The target is an ArsR family transcriptional regulator from unclassified Candidatus Bathyarchaeota.

Target sequence: MNPMNDRLIPITIIETLQRSGALEFDSLYKAVSKFHGELDERLFEDYIMDLEIRGLIRVYNMARGKRRVELVK

Starting nanobody, numbered sequentially: EVQLVESGGGLVQAGGSLRLSCAASGFTVSSYNMGWYRQAPGKQRVVVASIFSDGVISYANSVKGRFTISRDNAKNTVYLQMNSLKPEDTAVYYCARFNIGRGGILTSWGQGTQVTVSS

Predicted starting complex, target first:
């Protein structure tokens, strides 16, 4: 229920994708949560949506409800 | 030429304090996103505190309430006040100027300063 106030979470998302390349959504969520502790998944989705709206990442729907996340070049 | 020179690292007992300094040249610190990263042995370099160009400050959860980032625009210097230090804070600490953009984050780094917290 906390609004998107943590400006470091977007940085960690981008840096993780820089290091690892494109990742499946759940893998990215787990990697980012390792550094930020208690990160609600719905809040994480809000950060992802904000980055996508800003044109910094793309999210692709894949089979079986999976999603892939990558940096925009 | 962009330069970032960290100082203030050292050996300190758990519960103690250190203040790191980052003297910047070649740009104005208040006009850029500035941050402190740390790299523990065998681990990735990770951001622990940032002061953004618009003045917003953010901390990693592991350091909230213990670390304080600040800047002195007259000295073109960024600081990290580290209180209540724990052995897990042992790392090389890097000052960074970073931009968020297409293709990721573009970062200029300092040389780093070692912080060692003994139990």
């Amino acid at each position: 229920m906390n609004p998107m106030n943590d400006r470091l979470i977007p940085i960690t998302i981008i840096e993780t994708l820089q290091r690892s390349g494109a990742l499946e959504f759940d893998s990215l969520y787990k990697a980012v949560s390792k550094f930020h502790g208690e990160l609600d998944e719905r809040l994480f989705e809000d950060y992802i949506m904000d980055l996508e709206i800003r044109g910094l990442i793309r999210v692709y729907n894949m089979a079986r409800g999976k999603r892939r996340v990558e940096l925009v070049k | 030429e962009v330069q970032l020179v960290e100082s203030g690292g050292g050996l300190v007992q758990a519960g103690g304090s250190l203040r790191l300094s980052c003297a910047a040249s070649g740009f104005t610190v208040s006009s850029y996103n500035m941050g402190w990263y740390r790299q523990a042995p065998g681990k990735q370099r990770v951001v622990v505190a940032s002061i953004f160009s618009d003045g917003v400050i953010s901390y990693a959860n592991s350091v909230k309430g213990r670390f304080t980032i600040s800047r002195d625009n007259a000295k073109n210097t960024v600081y990290l006040q580290m209180n209540s230090l724990k052995p897990e804070d042992t790392a090389v600490y890097y000052c960074a100027r970073f931009n968020i953009g297409r293709g990721g984050i573009l970062t200029s780094w300092g040389q780093g300063t070692q912080v060692t917290v003994s139990s």

All structures and outcomes here are computed rather than measured, with each effect judged by comparing predicted interfaces.

Would we expect the binder variant Ile100→Trp, in CDR3, to bind less well than the starting design?

Prediction: Yes, weaker binding is expected. Isoleucine only grazes target Ile11, Ile14 and Leu56, while tryptophan rests against target Pro10, Ile14 and Leu56. The fuller contact does not explain the loss. The starting design remains the incumbent, our best so far.

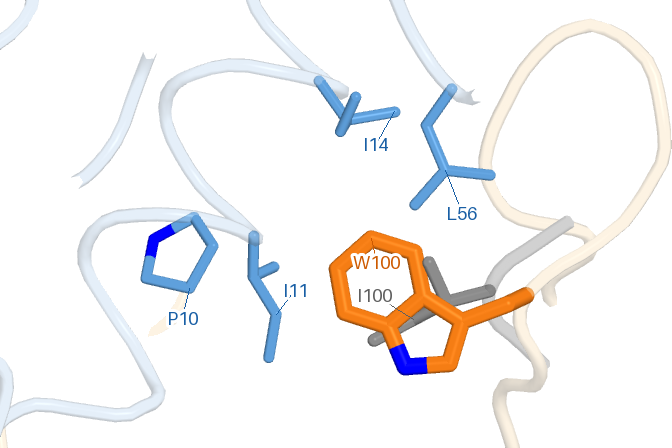
Ile100→Trp near target Pro10, Ile11, Ile14 and Leu56, with the old side chain gray, the new one orange and target residues blue. Here and below, any dashes link polar atoms that lie close in one sampled model; the text goes by what most predictions agree on, which may be fewer bonds.

What do you think: does Thr107→Tyr, in CDR3, push affinity up or down?

Prediction: Up, by a lot. Threonine has no stable contact, whereas tyrosine lies against target Glu15 and hydrogen-bonds to it, probably because its ring carries a hydroxyl farther out. Binder Ile100 also settles onto target Ile11, Ile14 and Leu56, although binder Ile105 leaves Glu15. This variant becomes the incumbent.

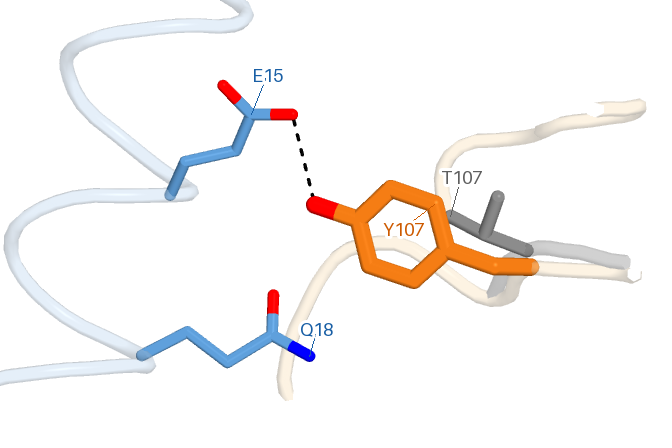
Thr107→Tyr with target Glu15 and Gln18.

What binding outcome should we expect from Tyr59→Met, in CDR2?

Prediction: Probably unchanged binding. Either side chain merely brushes target Leu8. Binder Asn61 gains a hydrogen bond to the target's His36 backbone and binder Ile105 regains target Glu15, without evident benefit. The incumbent stays.

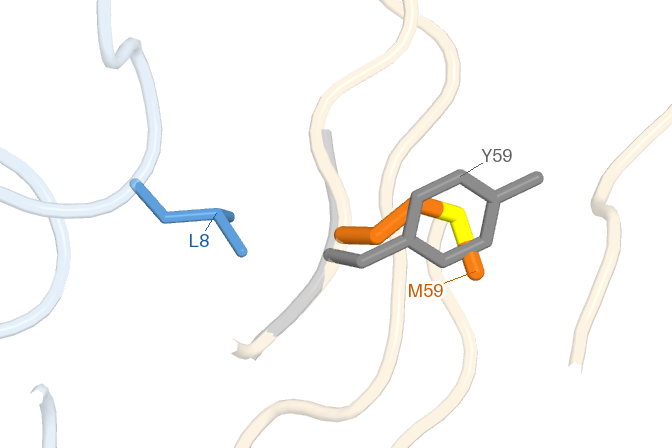
Tyr59→Met beside target Leu8.

Does Phe52→Trp + Asp54→Leu + Ile105→Val reduce affinity for the target?

Prediction: Yes, affinity seems to fall sharply. In CDR2, tryptophan keeps phenylalanine's contacts with target Arg7 and Ile11, but uncharged leucine forfeits aspartate's salt bridge to Arg7. In CDR3, the shorter valine holds target Ile14 but loses Ile11, and binder Ile100 leaves target Leu56. Lost charge pairing and lost packing may both matter, and the set is dropped.

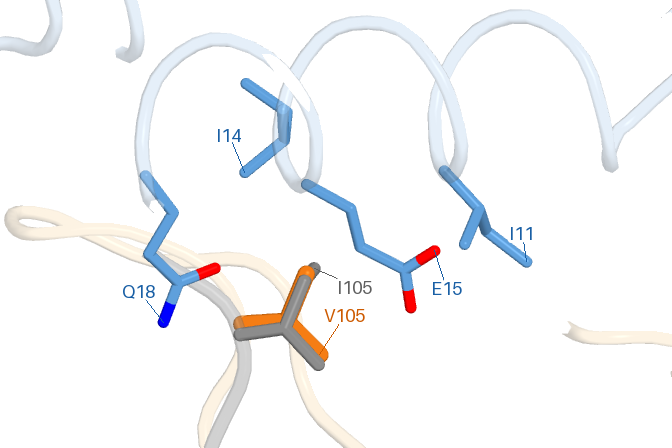
Ile105→Val with target Ile11, Ile14, Glu15 and Gln18.

Suppose the incumbent acquires Tyr59→Leu: which way does binding move?

Prediction: Probably nowhere. Leucine, like tyrosine and methionine, only skims target Leu8, which suggests that this position contributes little. The substitution is not kept.

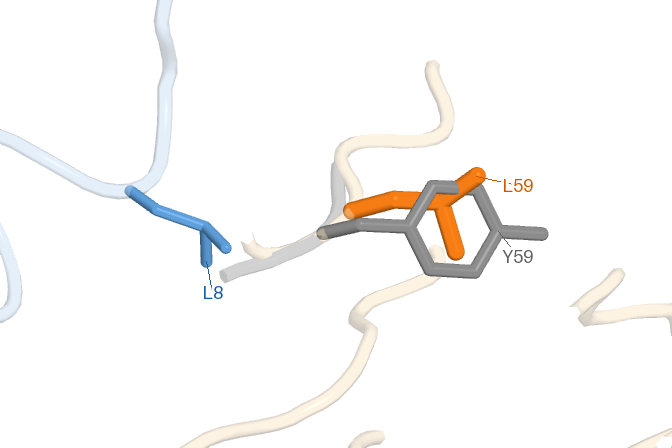
Tyr59→Leu beside target Leu8.

Would we anticipate weaker binding from Arg102→Val, in CDR3?

Prediction: No, comparable binding is anticipated. Arginine hardly reaches target Val72, while valine sits against both Val72 and Lys73. Closer packing at the end of the target chain apparently adds little, so arginine stays.

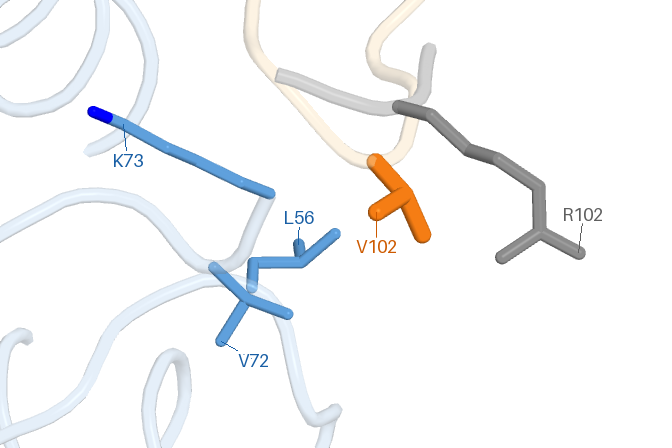
Arg102→Val with target Leu56, Val72 and Lys73.

In your view, does Ile105→Gln raise or lower affinity?

Prediction: It lowers it greatly. Isoleucine nestles against target Ile11 and Ile14, and its backbone hydrogen-bonds to target Gln18. The variant cannot be placed reliably, so its contacts are unknown, but a polar amide plausibly suits that hydrophobic helix face poorly. Isoleucine is retained.

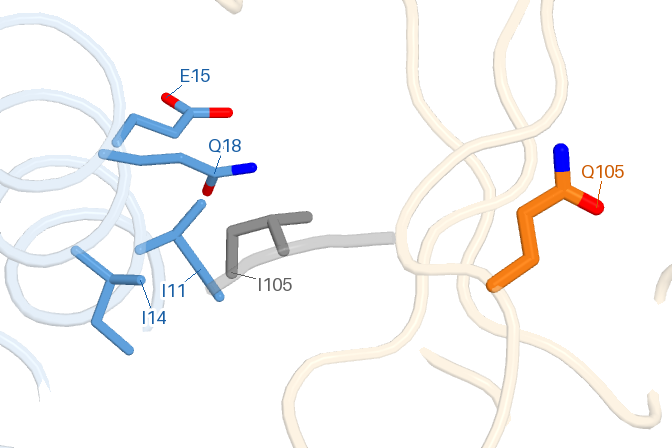
Ile105→Gln laid onto the earlier design's pose, with target Ile11, Ile14, Glu15 and Gln18.

What is the expected result of Phe52→Ser + Gly103→Phe + Tyr107→Gln?

Prediction: Probably much diminished binding. No trustworthy complex emerges, so we can only consider what is replaced: the ring against target Arg7 and Ile11, the glycine that pairs backbones with target Val72, and the tyrosine on target Glu15. Any of these could matter, and the incumbent stands.

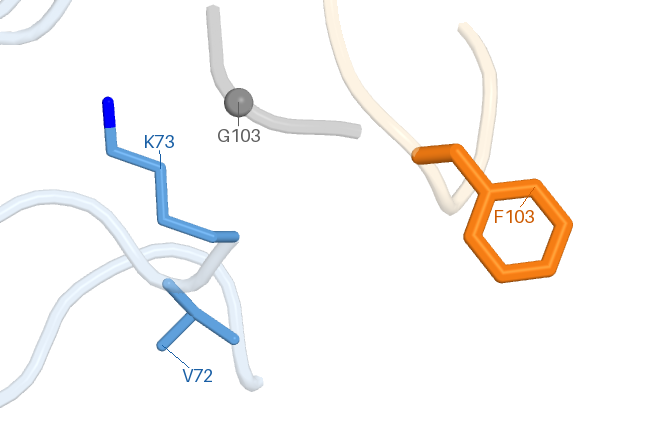
Gly103→Phe laid onto the earlier design's pose, with target Val72 and Lys73.

Does Phe52→Glu + Tyr59→Met + Ile100→Trp cost the binder affinity?

Prediction: No, affinity seems to increase. Glutamate gives up target Ile11 but stays against target Arg7 and adds a salt bridge to it. Methionine still just brushes target Leu8, and tryptophan adds target Pro10 to isoleucine's contacts with Ile11, Ile14 and Leu56. Binder Val47, Ser58 and Asn61 pick up target Ile11, Arg7 and the His36 backbone, respectively.

The new charge pair is a tempting explanation, since methionine alone is neutral and tryptophan alone is unfavorable. But that tryptophan variant lacks binder Tyr107, and glutamate is not tested alone, so the credit belongs to the set. All three enter the incumbent.

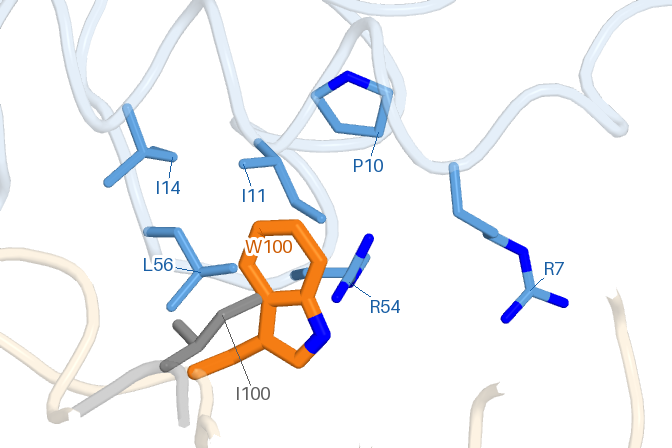
Ile100→Trp with target Arg7, Pro10, Ile11, Ile14, Arg54 and Leu56.

If the incumbent takes on Asp54→Tyr + Val56→Ser + Met59→Val, all in CDR2, where does binding go?

Prediction: Downward, most likely. Tyrosine loses the salt bridge to target Arg7 and finds no lasting partner, while serine scarcely meets the arginine that binder Val56 leans on. Position 59 stays marginal. A looser hold on Arg7 is the likely cause, and the set is discarded.

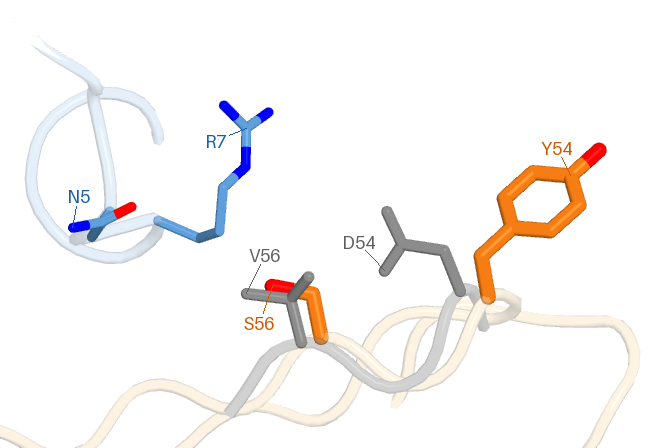
Asp54→Tyr + Val56→Ser with target Asn5 and Arg7.

Should we expect Glu52→Leu + Gly101→Lys + Arg102→Lys to bind less well than the incumbent?

Prediction: Yes, far weaker binding is expected. Leucine loses both the packing and the salt bridge with target Arg7. Binder Lys101, like glycine, only grazes target Leu56. At position 102, lysine touches target Val72 in place of arginine's packing on target Lys73 and hydrogen bond to its backbone. The lost bridge is a suspect, though not isolated. Nothing carries forward.

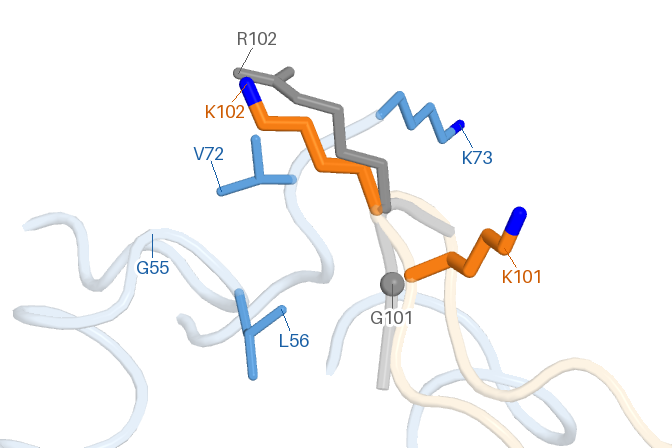
Gly101→Lys + Arg102→Lys with target Gly55, Leu56, Val72 and Lys73.

Would you say Leu106→Glu, in CDR3, moves affinity up or down?

Prediction: Neither, it seems. Neither side chain engages the target consistently, so the new charge presumably has nothing to pair with. Leucine stays.

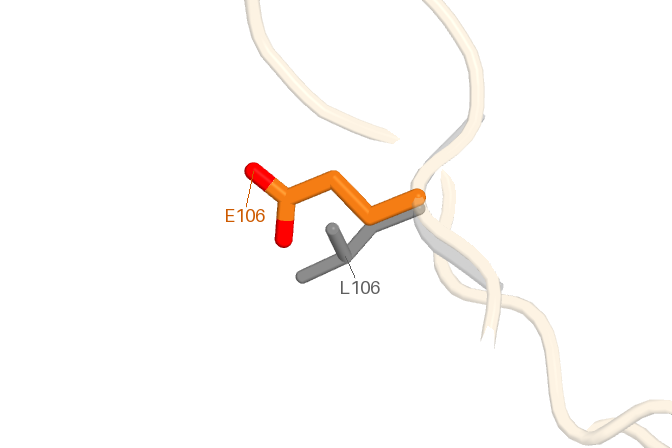
Leu106→Glu, with no target residue near enough to draw.

What should we expect for binding from Ile57→Ala, in CDR2?

Prediction: Probably improved binding. Neither residue makes lasting contact with the target, so the contacts do not explain the gain. An indirect effect on binder neighbors Val56 and Ser58 is conceivable, but speculative. Alanine joins the incumbent.

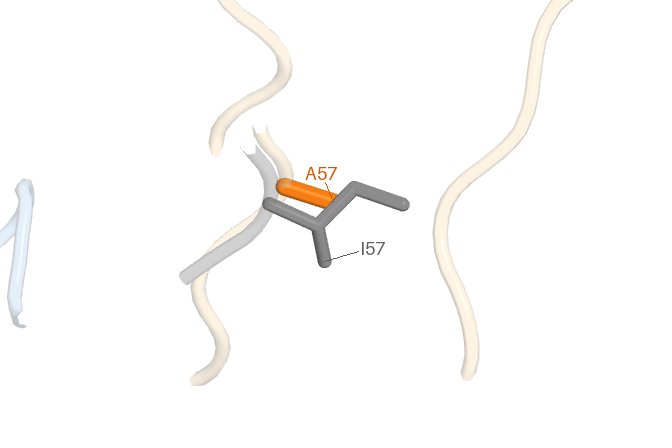
Ile57→Ala, with no target residue near enough to draw.

Does Asp54→Trp lower the binder's affinity?

Prediction: Yes, affinity seems to decrease. Tryptophan offers no stable contact to replace the salt bridge with target Arg7, and binder Val47 loses target Phe35. This single substitution supports what the combinations suggest: the acid is probably useful for its charge. Aspartate stays.

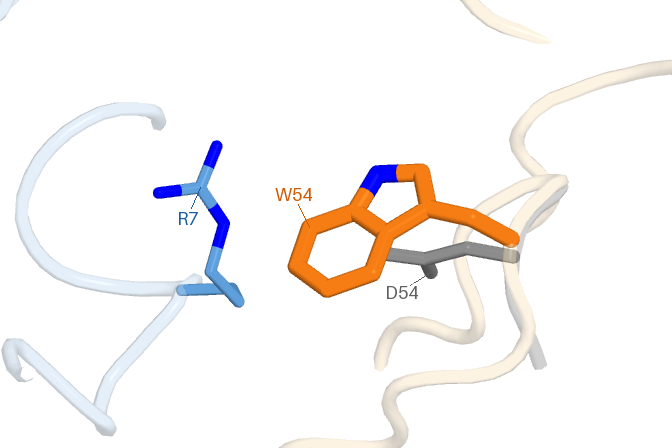
Asp54→Trp near target Arg7.

Imagine the incumbent with Arg102→Lys: in which direction does binding shift?

Prediction: It probably stays flat. Both long, basic side chains lie against target Lys73, so this substitution alone is unlikely to account for the earlier loss in combination. The incumbent is unchanged.

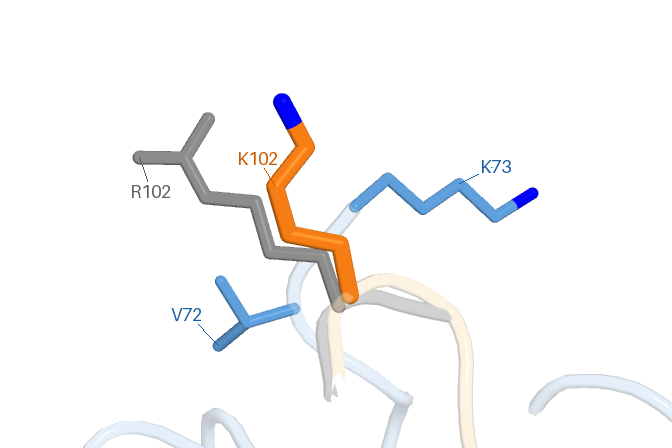
Arg102→Lys with target Val72 and Lys73.

Would one anticipate weaker binding from Glu52→Tyr + Val56→Trp + Ile105→Tyr?

Prediction: Yes, much weaker binding is anticipated. The replaced residues engage target Arg7, Ile11 and Ile14, and the variant has no dependable placement. Bulky rings may crowd these sites, and tyrosine cannot supply glutamate's charge, but the causes cannot be separated. The incumbent holds.

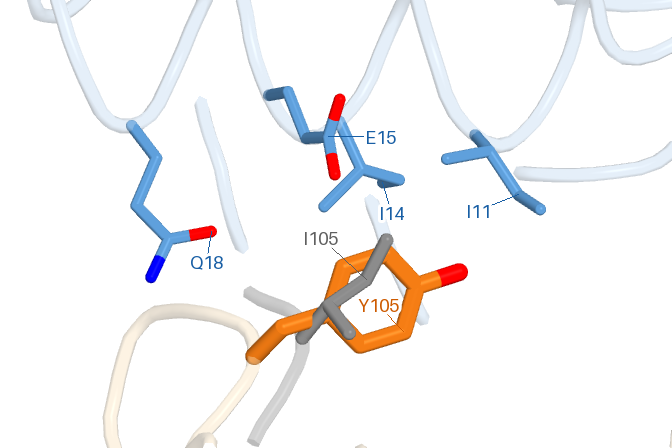
Ile105→Tyr laid onto the earlier design's pose, with target Ile11, Ile14, Glu15 and Gln18.

What is your call on Trp100→Phe: affinity up or down?

Prediction: Neither direction, it seems. The smaller ring loses target Pro10 but keeps Ile11, Ile14 and Leu56, suggesting that the proline contact is dispensable. Tryptophan stays.

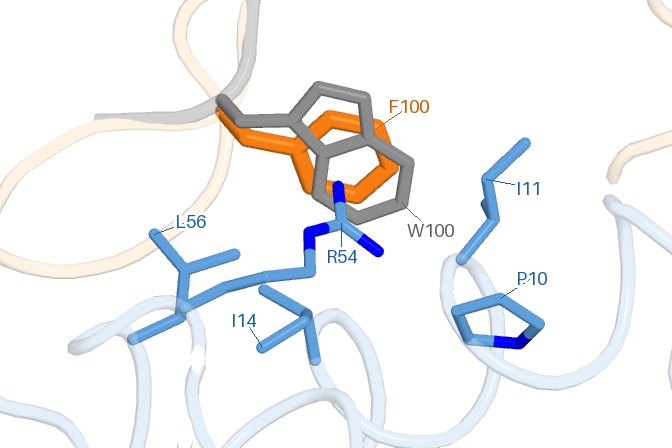
Trp100→Phe with target Pro10, Ile11, Ile14, Arg54 and Leu56.

The best design overall carries Phe52→Glu + Ile57→Ala + Tyr59→Met + Ile100→Trp + Thr107→Tyr and is predicted to bind far better than the start.

Final sequence: EVQLVESGGGLVQAGGSLRLSCAASGFTVSSYNMGWYRQAPGKQRVVVASIESDGVASMANSVKGRFTISRDNAKNTVYLQMNSLKPEDTAVYYCARFNWGRGGILYSWGQGTQVTVSS

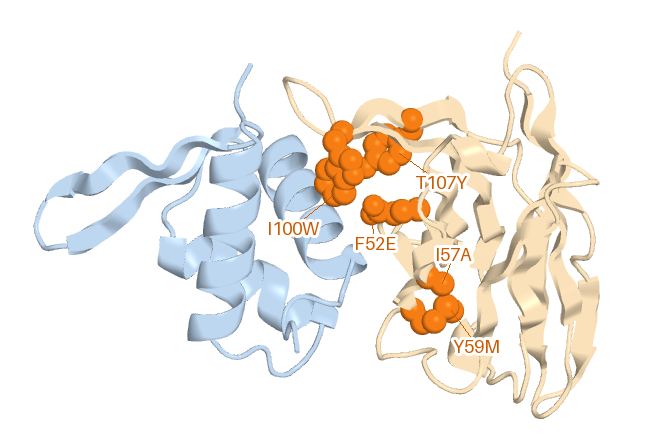
The final complex, target pale blue and binder pale orange, with side chains that differ from the start as orange spheres.

So what does this target want from a binder? Around target Arg7, the predictions favor acidic side chains at binder positions 52 and 54, with more direct evidence for 54, and with binder Val56 packing alongside. At target Glu15 they favor binder Tyr107, which joins framework Tyr37 in offering both a ring and a hydrogen bond.

For the hydrophobic patch of target Ile11, Ile14 and Leu56, they favor binder Ile105 and a nonpolar residue at 100, where tryptophan and phenylalanine serve about equally in the final setting. Binder Ala57 is favored for unclear reasons, while positions 59, 102 and 106 tolerate the single substitutions tried. The predictions argue against removing the acids, putting polar glutamine at 105, or assuming that more contact alone makes a better binder.